A nanobody against a CHRD domain-containing protein

The target is a CHRD domain-containing protein from Pseudomonadota, possibly a single domain of it. The site combines strands, which offer arginines and exposed backbone, with neighbouring loops.

Target sequence: MQSRAVSHLMTRLVLVGGALFFSITAHAGEADVVAATATKTGENTYRFDVTVAHDDTGWDHYANVWQVIGPDGAIIGERILAHPHVNEQPFTRSLSGVSIPTDITGVTLRAGDLVHEFGGAELYLELPSEVGQTVTVSD

Starting nanobody: QVQLQESGGGLVQAGGSLRLSCAASGSISSFDYMGWYRQAPGKQRELVAVIESGSTAYADSVKGRFTISRDNAKNTVYLQMDSLRPEDTAVYYCNAKSYRSSSGDYWGQGTQVTVSS

In silico complex, binder last:
Amino acid sequence: MQSRAVSHLMTRLVLVGGALFFSITAHAGEADVVAATATKTGENTYRFDVTVAHDDTGWDHYANVWQVIGPDGAIIGERILAHPHVNEQPFTRSLSGVSIPTDITGVTLRAGDLVHEFGGAELYLELPSEVGQTVTVSD
Amino acid sequence: QVQLQESGGGLVQAGGSLRLSCAASGSISSFDYMGWYRQAPGKQRELVAVIESGSTAYADSVKGRFTISRDNAKNTVYLQMDSLRPEDTAVYYCNAKSYRSSSGDYWGQGTQVTVSS
Repeated sequence: MQSRAVSHLMTRLVLVGGALFFSITAHAGEADVVAATATKTGENTYRFDVTVAHDDTGWDHYANVWQVIGPDGAIIGERILAHPHVNEQPFTRSLSGVSIPTDITGVTLRAGDLVHEFGGAELYLELPSEVGQTVTVSD
Repeated sequence: QVQLQESGGGLVQAGGSLRLSCAASGSISSFDYMGWYRQAPGKQRELVAVIESGSTAYADSVKGRFTISRDNAKNTVYLQMDSLRPEDTAVYYCNAKSYRSSSGDYWGQGTQVTVSS
């Protein structure tokens, strides 16, 4: 009884929620950061490799940027994603030479798209402390 | 300093083909992004084609007619343009980007493509 009622409710929630949740899942289309790697390349410099997932459909709707965000909300680094990745999902792109003051010990990675800007999943990453070290985080 | 030089432009009849070349003064293997842009009179410069990390993408208006490729051994990026239309008339620019926080864009001087009806 409970499983059938939950199944029909979940089916109606998926169908009614499919109408509401289909528009959210299909049209919310937010760009998600699903993995990030930071490599310390110098005393105050880093390389980031950030993996983004987004239902890119073409030039009208694609993930167009990811950012390195400091603890005060400042944009420390910005990687323009210059074209759609309709068939390459998830995808990884890098930004090198990112200068981060030594008193910042962690950053947030976020991704944006042309329609929803920023609003998808973000990842927090503690920075590597020694030159040549890497830190990787994933959802 | 990197310099890019386009060649292969010219006058062609509609339905014809041209191959644009972009020769670099340094190794292009160090660039994450190589692209072709175009600008028609009175219009903004627009992306035509890009090759980045083995992926390609095309403007909708050229998809299926244009092909971008790169040959790192020759330090050259190509744009093969087939089934040309009068609307393809523009100055075509080669572009290279380095995604470093202290580095920027590199652009060629452009080559004219004119497609007569």

All structures and outcomes here come from computation, not experiment. Numbering is sequential along each chain, not by an antibody scheme, and residues belong to the binder unless labelled as the target's.

Initially, in CDR2, E52 forms salt bridges with target R79 and R93, S55 hydrogen-bonds to target E88, and V50 and A57 rest against target H83. In CDR3, Y99 and S101 pair backbone to backbone with target S96. CDR1 residue Y33 meets target A82, and framework L47 meets target W59. Each variant is built on and compared with the reference, the best design so far.

1. The change is A to Y at position 57, where alanine touches target H83. Predicted affinity is about the same, so the reference stays. Y57 lies against target W59, H83 and P84 and hydrogen-bonds to that tryptophan, but the Y58 backbone loses its own bond there, perhaps cancelling the gain.

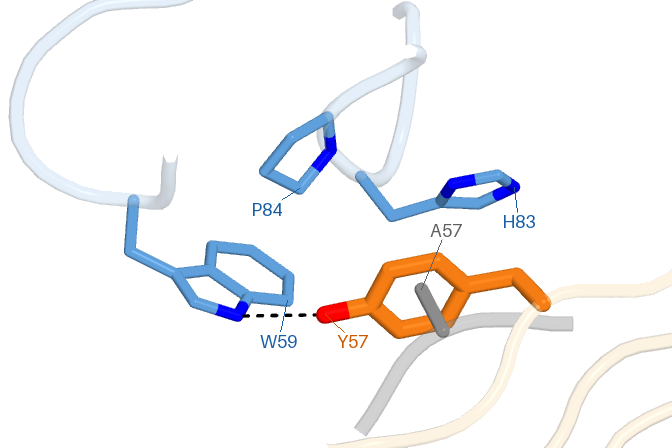
A to Y at position 57, with the old side chain gray, the new one orange, and target W59, H83 and P84 blue. These views use one predicted model apiece and draw its polar contacts as dashes; the description keeps to bonds found in a majority of the models.

2. E to Y at position 52 and Y to N at position 99 replace the salt-bridging acid and a ring lying against target R79. Binding is expected to be far weaker. No reliable pose emerges, plausibly because the target arginines lose both partners at once.

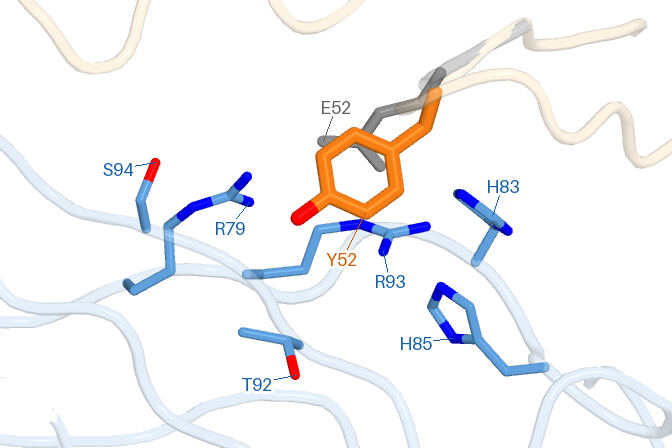
E to Y at position 52, overlaid on the earlier pose, near target R79, H83 and R93.

3. A to Y at position 57, beside target H83, returns with S to N at position 103, a CDR3 site without stable contacts. The variant is predicted to enhance affinity and becomes the reference. Y57 behaves as before, while N103 hydrogen-bonds to the backbone of target E78 and I80. K97 now reaches target A82 and Y99 bonds to target R79, although E52 loses a bond to target H83. Since Y57 alone is neutral, the gain likely comes from N103 fastening CDR3 to the strand.

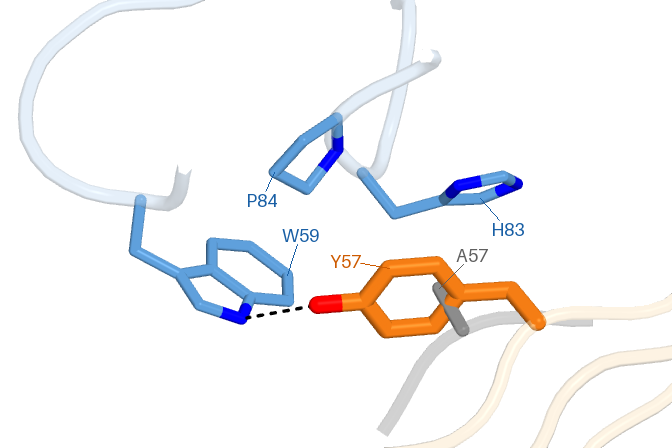
A to Y at position 57, beside target W59, H83 and P84.

4. R to Y at position 100 replaces a CDR3 arginine that only grazes target L95 and S96. The computed effect on binding is strongly favorable, and the change is kept. Y100 rests on target S96 and G97, where a flat ring probably suits the backbone that glycine leaves exposed.

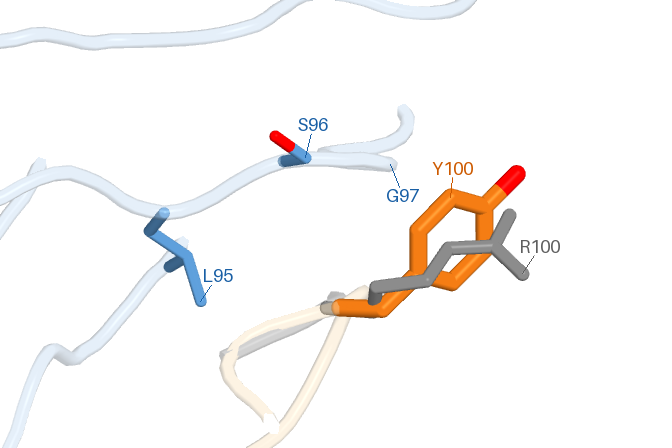
R to Y at position 100, beside target L95, S96 and G97.

5. V to T at position 50 and S to I at position 55 alter a now marginal contact with target H83 and the hydrogen bond to target E88. Modelled affinity is far lower than the reference's. T50 bonds to the histidine, while I55 hardly reaches the glutamate. These modest differences do not explain so large a drop.

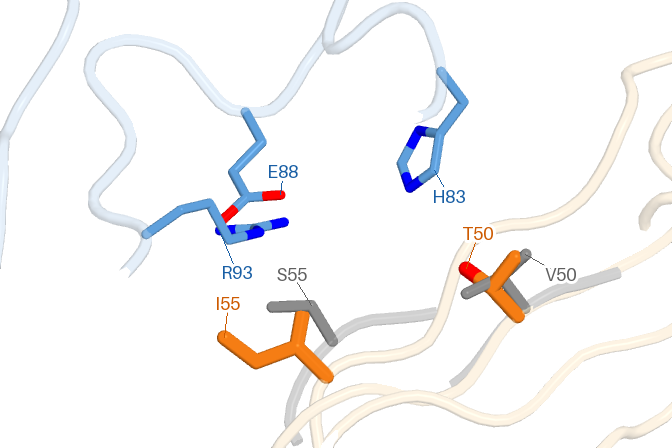
V to T at position 50 and S to I at position 55, with target H83, E88 and R93.

6. S to R at position 55 and N to T at position 103 replace hydrogen-bond partners of target E88 and the target strand, respectively. Much weaker binding is expected. Yet R55 forms a salt bridge with target E88, and T103 still bonds to the backbone of target E78 and I80, so the contacts leave the result unexplained.

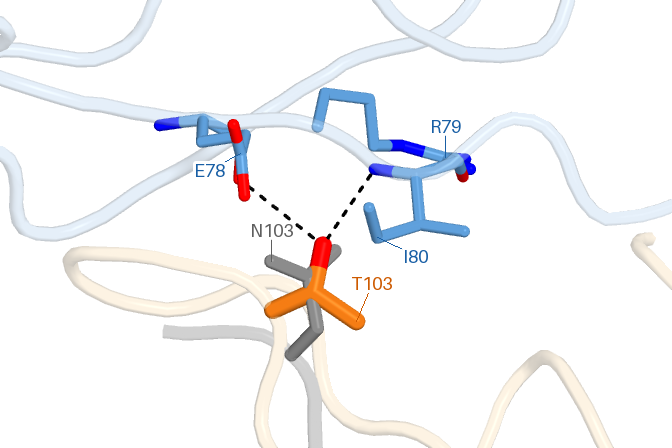
N to T at position 103, beside target E78, R79 and I80.

7. Y to K at position 33 and Y to N at position 99 remove one ring from target A82 and another from target R79 and L95. The variant is predicted to lower affinity sharply and cannot be placed confidently. Lost aromatic packing is a plausible cause, though neither change is isolated.

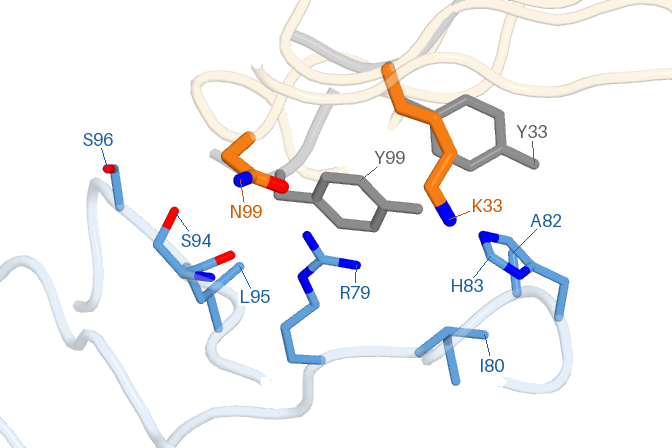
Y to K at position 33 and Y to N at position 99, overlaid on the earlier pose, near target R79, A82 and L95.

8. Y to F at position 99 removes the hydroxyl near target R79, and Y to N at position 100 removes the ring on target S96 and G97. The computed effect on binding is severely detrimental. F99 still touches the arginine but without a hydrogen bond, and N100 meets only the serine. N103 also loses its bonds to the strand, suggesting that the disturbance spreads along CDR3.

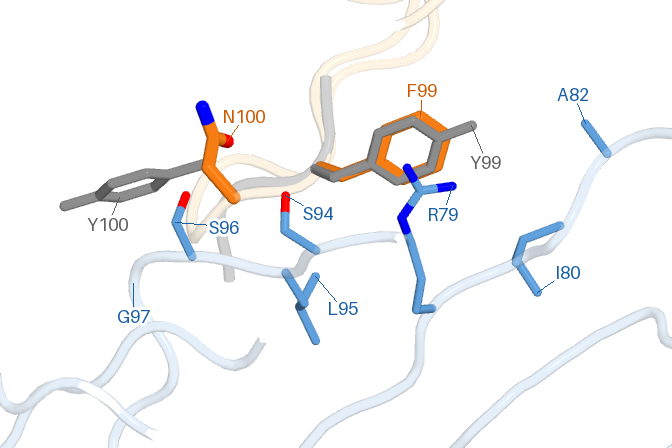
Y to F at position 99 and Y to N at position 100, with target R79, S96 and G97.

9. Y to F at position 57 and N to R at position 103 replace residues bonded, respectively, to target W59 and to the backbone of target E78 and I80. Predicted affinity is far lower. F57 keeps its packing but loses the bond, and R103 finds no lasting contact. Release of the strand likely contributes.

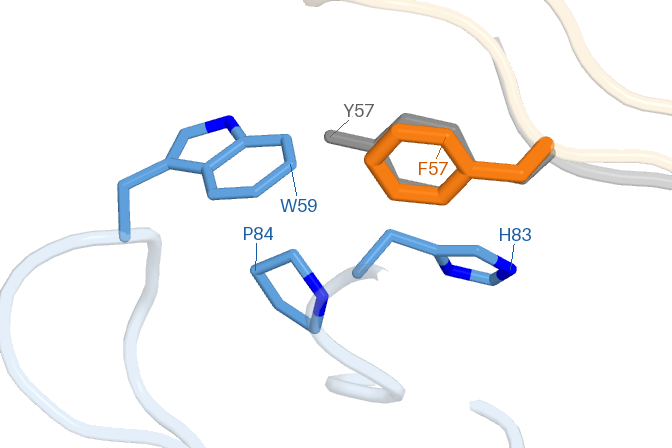
Y to F at position 57, beside target W59, H83 and P84.

10. V to H at position 50 enlarges a residue skimming target H83, and Y to I at position 57 removes the ring on target W59, H83 and P84. Binding is expected to weaken greatly. H50 bonds to the target histidine, but I57, Y33 and S55 lose their contacts. Crowding, the missing ring or both may be responsible.

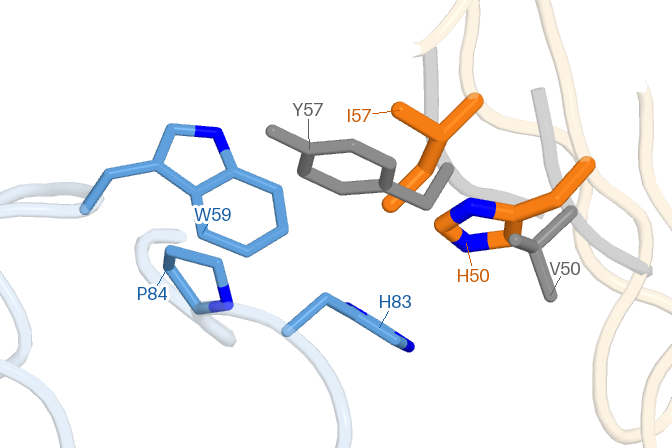
V to H at position 50 and Y to I at position 57, with target W59, H83 and P84.

11. E to D at position 52 shortens the acid bridging target R79 and R93, and S to V at position 55 removes the hydroxyl bonded to target E88. The variant is predicted to enhance affinity, and both changes carry forward. D52 keeps only the bridge to target R93 and bonds to target H83. V55 rests against target E88, and S53 against target R93. The pair may seat CDR2 more snugly.

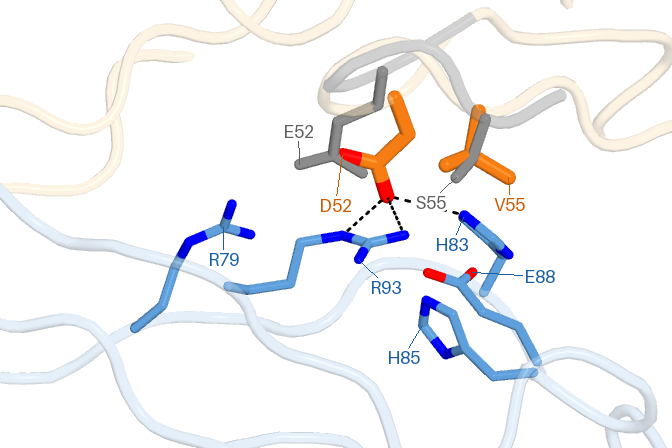
E to D at position 52 and S to V at position 55, with target R79, H83, E88 and R93.

12. V to Y at position 55 and Y to K at position 57 alter the packing on target E88 and on target H83 and P84. The modelled effect on binding is strongly unfavorable. Y55 makes no stable contact, and K57 retains only the histidine. Tyrosine may be too bulky at 55, and lysine a poor cover for the target proline.

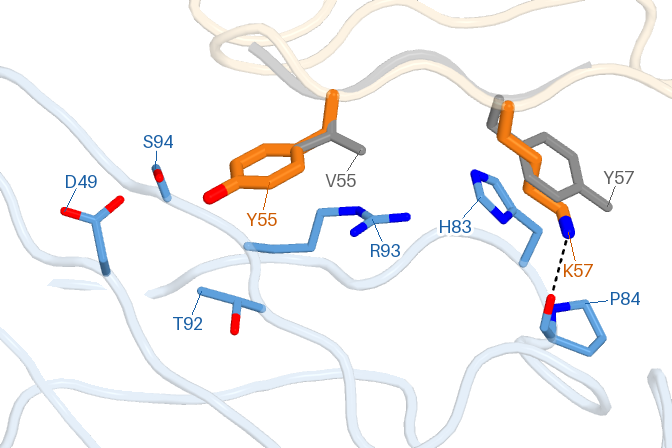
V to Y at position 55 and Y to K at position 57, with the old binder overlaid on the new pose, near target H83, P84 and R93.

13. Y to N at position 100, now alone, removes the ring on target S96 and G97. Computed affinity is far below the reference's, and no dependable pose is found. The small amide apparently cannot replace the ring's broad surface.

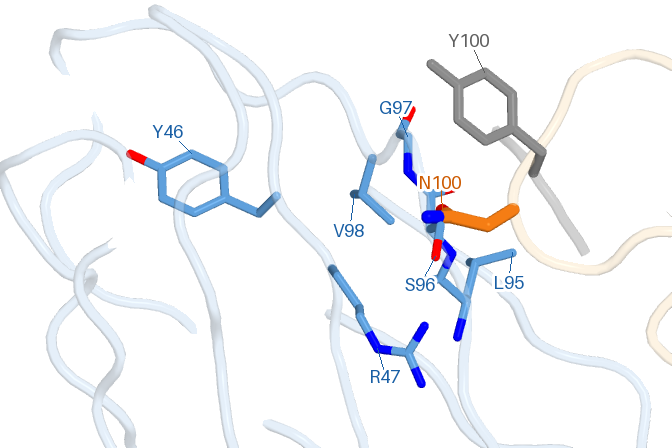
Y to N at position 100, overlaid on the earlier pose, near target L95, S96 and G97.

14. V to S at position 55 and Y to D at position 100 replace the residues lying on target E88 and on target S96 and G97. Far weaker binding is expected. S55 makes only glancing contacts, D100 misses the glycine, and N103 loses its strand bonds, although D52 gains a bridge to target R79. The resemblance to variant 8 suggests that Y100 steadies CDR3.

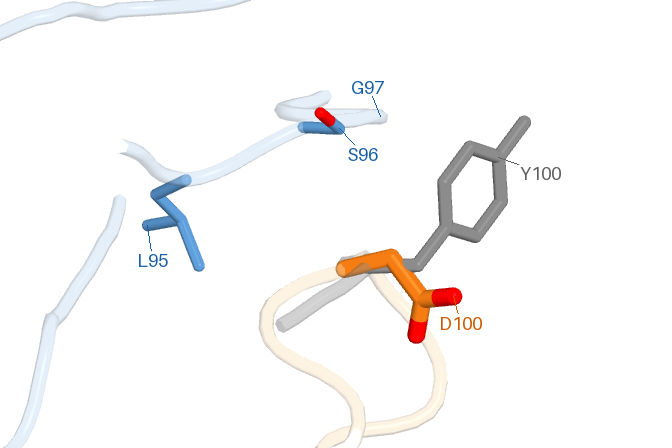
Y to D at position 100, beside target L95, S96 and G97.

15. K to W at position 97 and Y to R at position 99 replace contacts with target A82 and with target R79, L95 and S96. The variant is predicted to reduce affinity greatly. The pose changes, leaving W97 against target H83 and R99 without a steady partner. Tryptophan's bulk or repulsion between R99 and target R79 could be the cause.

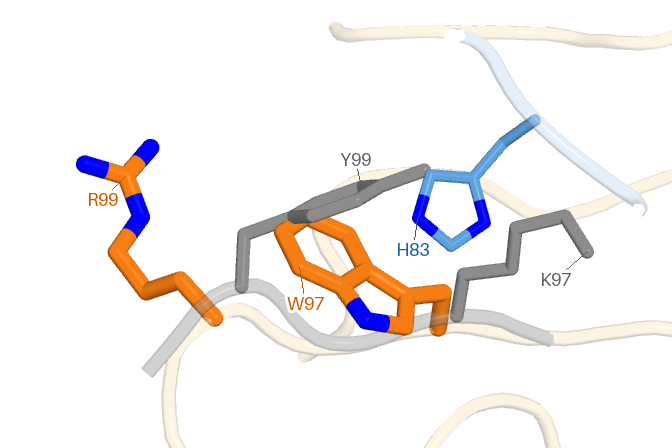
K to W at position 97 and Y to R at position 99, with the old binder overlaid on the new pose, near target H83.

16. Y to K at position 57 removes the ring on target H83 and P84, and S to K at position 102 replaces a CDR3 residue brushing target L95. The computed effect on binding is highly detrimental, and the pose is uncertain. Lost packing and added positive charge at an arginine-bearing site may both count.

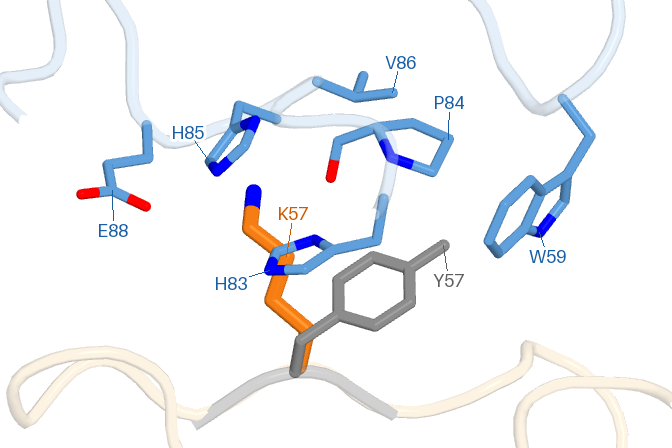
Y to K at position 57, overlaid on the earlier pose, near target W59, H83 and P84.

17. D to W at position 52 and N to L at position 103 replace the polar partners of target H83 and R93 and of the target strand. Predicted affinity is far lower, with no trustworthy pose. Presumably these hydrophobic side chains cannot reproduce the salt bridge and backbone bonds.

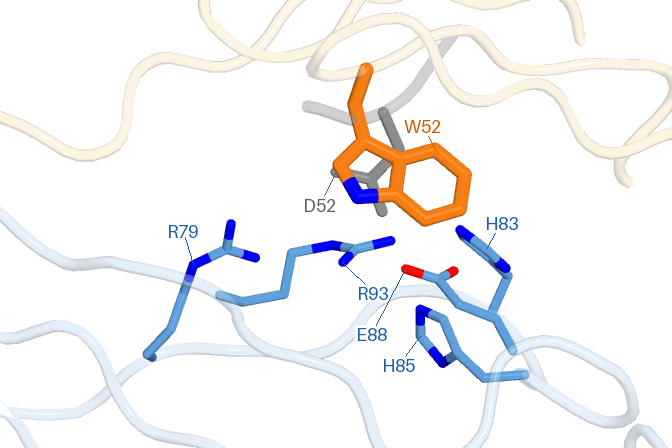
D to W at position 52, overlaid on the earlier pose, near target R79, H83 and R93.

18. S to A at position 53 and N to G at position 103 trim residues touching target R93 and target E78 to I80. Binding is expected to be much weaker. A53 keeps its contact, but G103 disengages, K97 leaves target A82 and Y99 leaves target L95. The missing asparagine is the likelier cause, though it is not isolated.

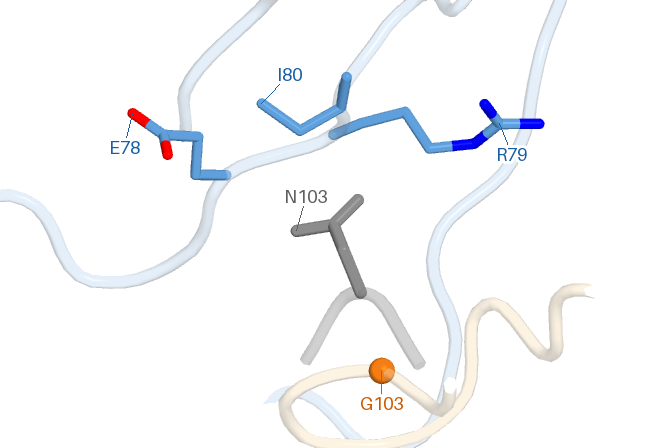
N to G at position 103, beside target E78, R79 and I80.

The best design is variant 11, predicted to bind far better than the start. It carries D52, V55, Y57, Y100 and N103.

Final nanobody: QVQLQESGGGLVQAGGSLRLSCAASGSISSFDYMGWYRQAPGKQRELVAVIDSGVTYYADSVKGRFTISRDNAKNTVYLQMDSLRPEDTAVYYCNAKSYYSSNGDYWGQGTQVTVSS

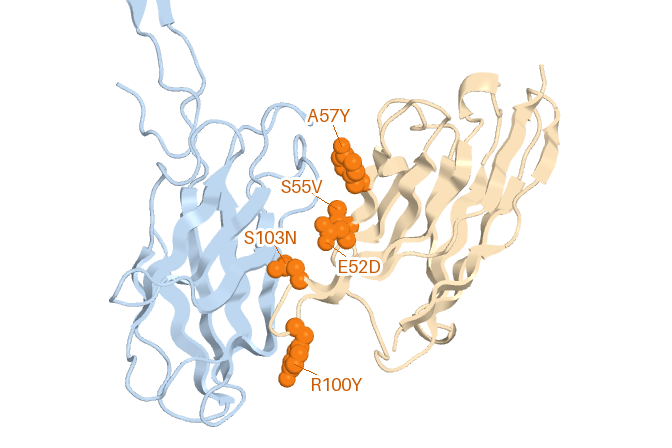
The final complex, with the target pale blue, the binder pale orange and side chains differing from the start as orange spheres.

The predictions favor a CDR3 that follows the target's exposed backbone. The clearest evidence supports tyrosine at 100, lying over target S96 and G97, and asparagine at 103, bonding to target E78 and I80. Paired changes also support tyrosine at 99 against target R79, and a short acid at 52 facing target R93 together with valine at 55 beside target E88. Tyrosines at 33 and 57 cover target A82 to P84, although Y57 brings no gain alone.

The predictions disfavor variants that trade these rings for small polar or charged residues, put bulky aromatics at 52 or 55, or introduce lysine or arginine at the interface, though most such evidence comes from paired changes. An added hydrogen bond or salt bridge does not by itself signal better predicted binding.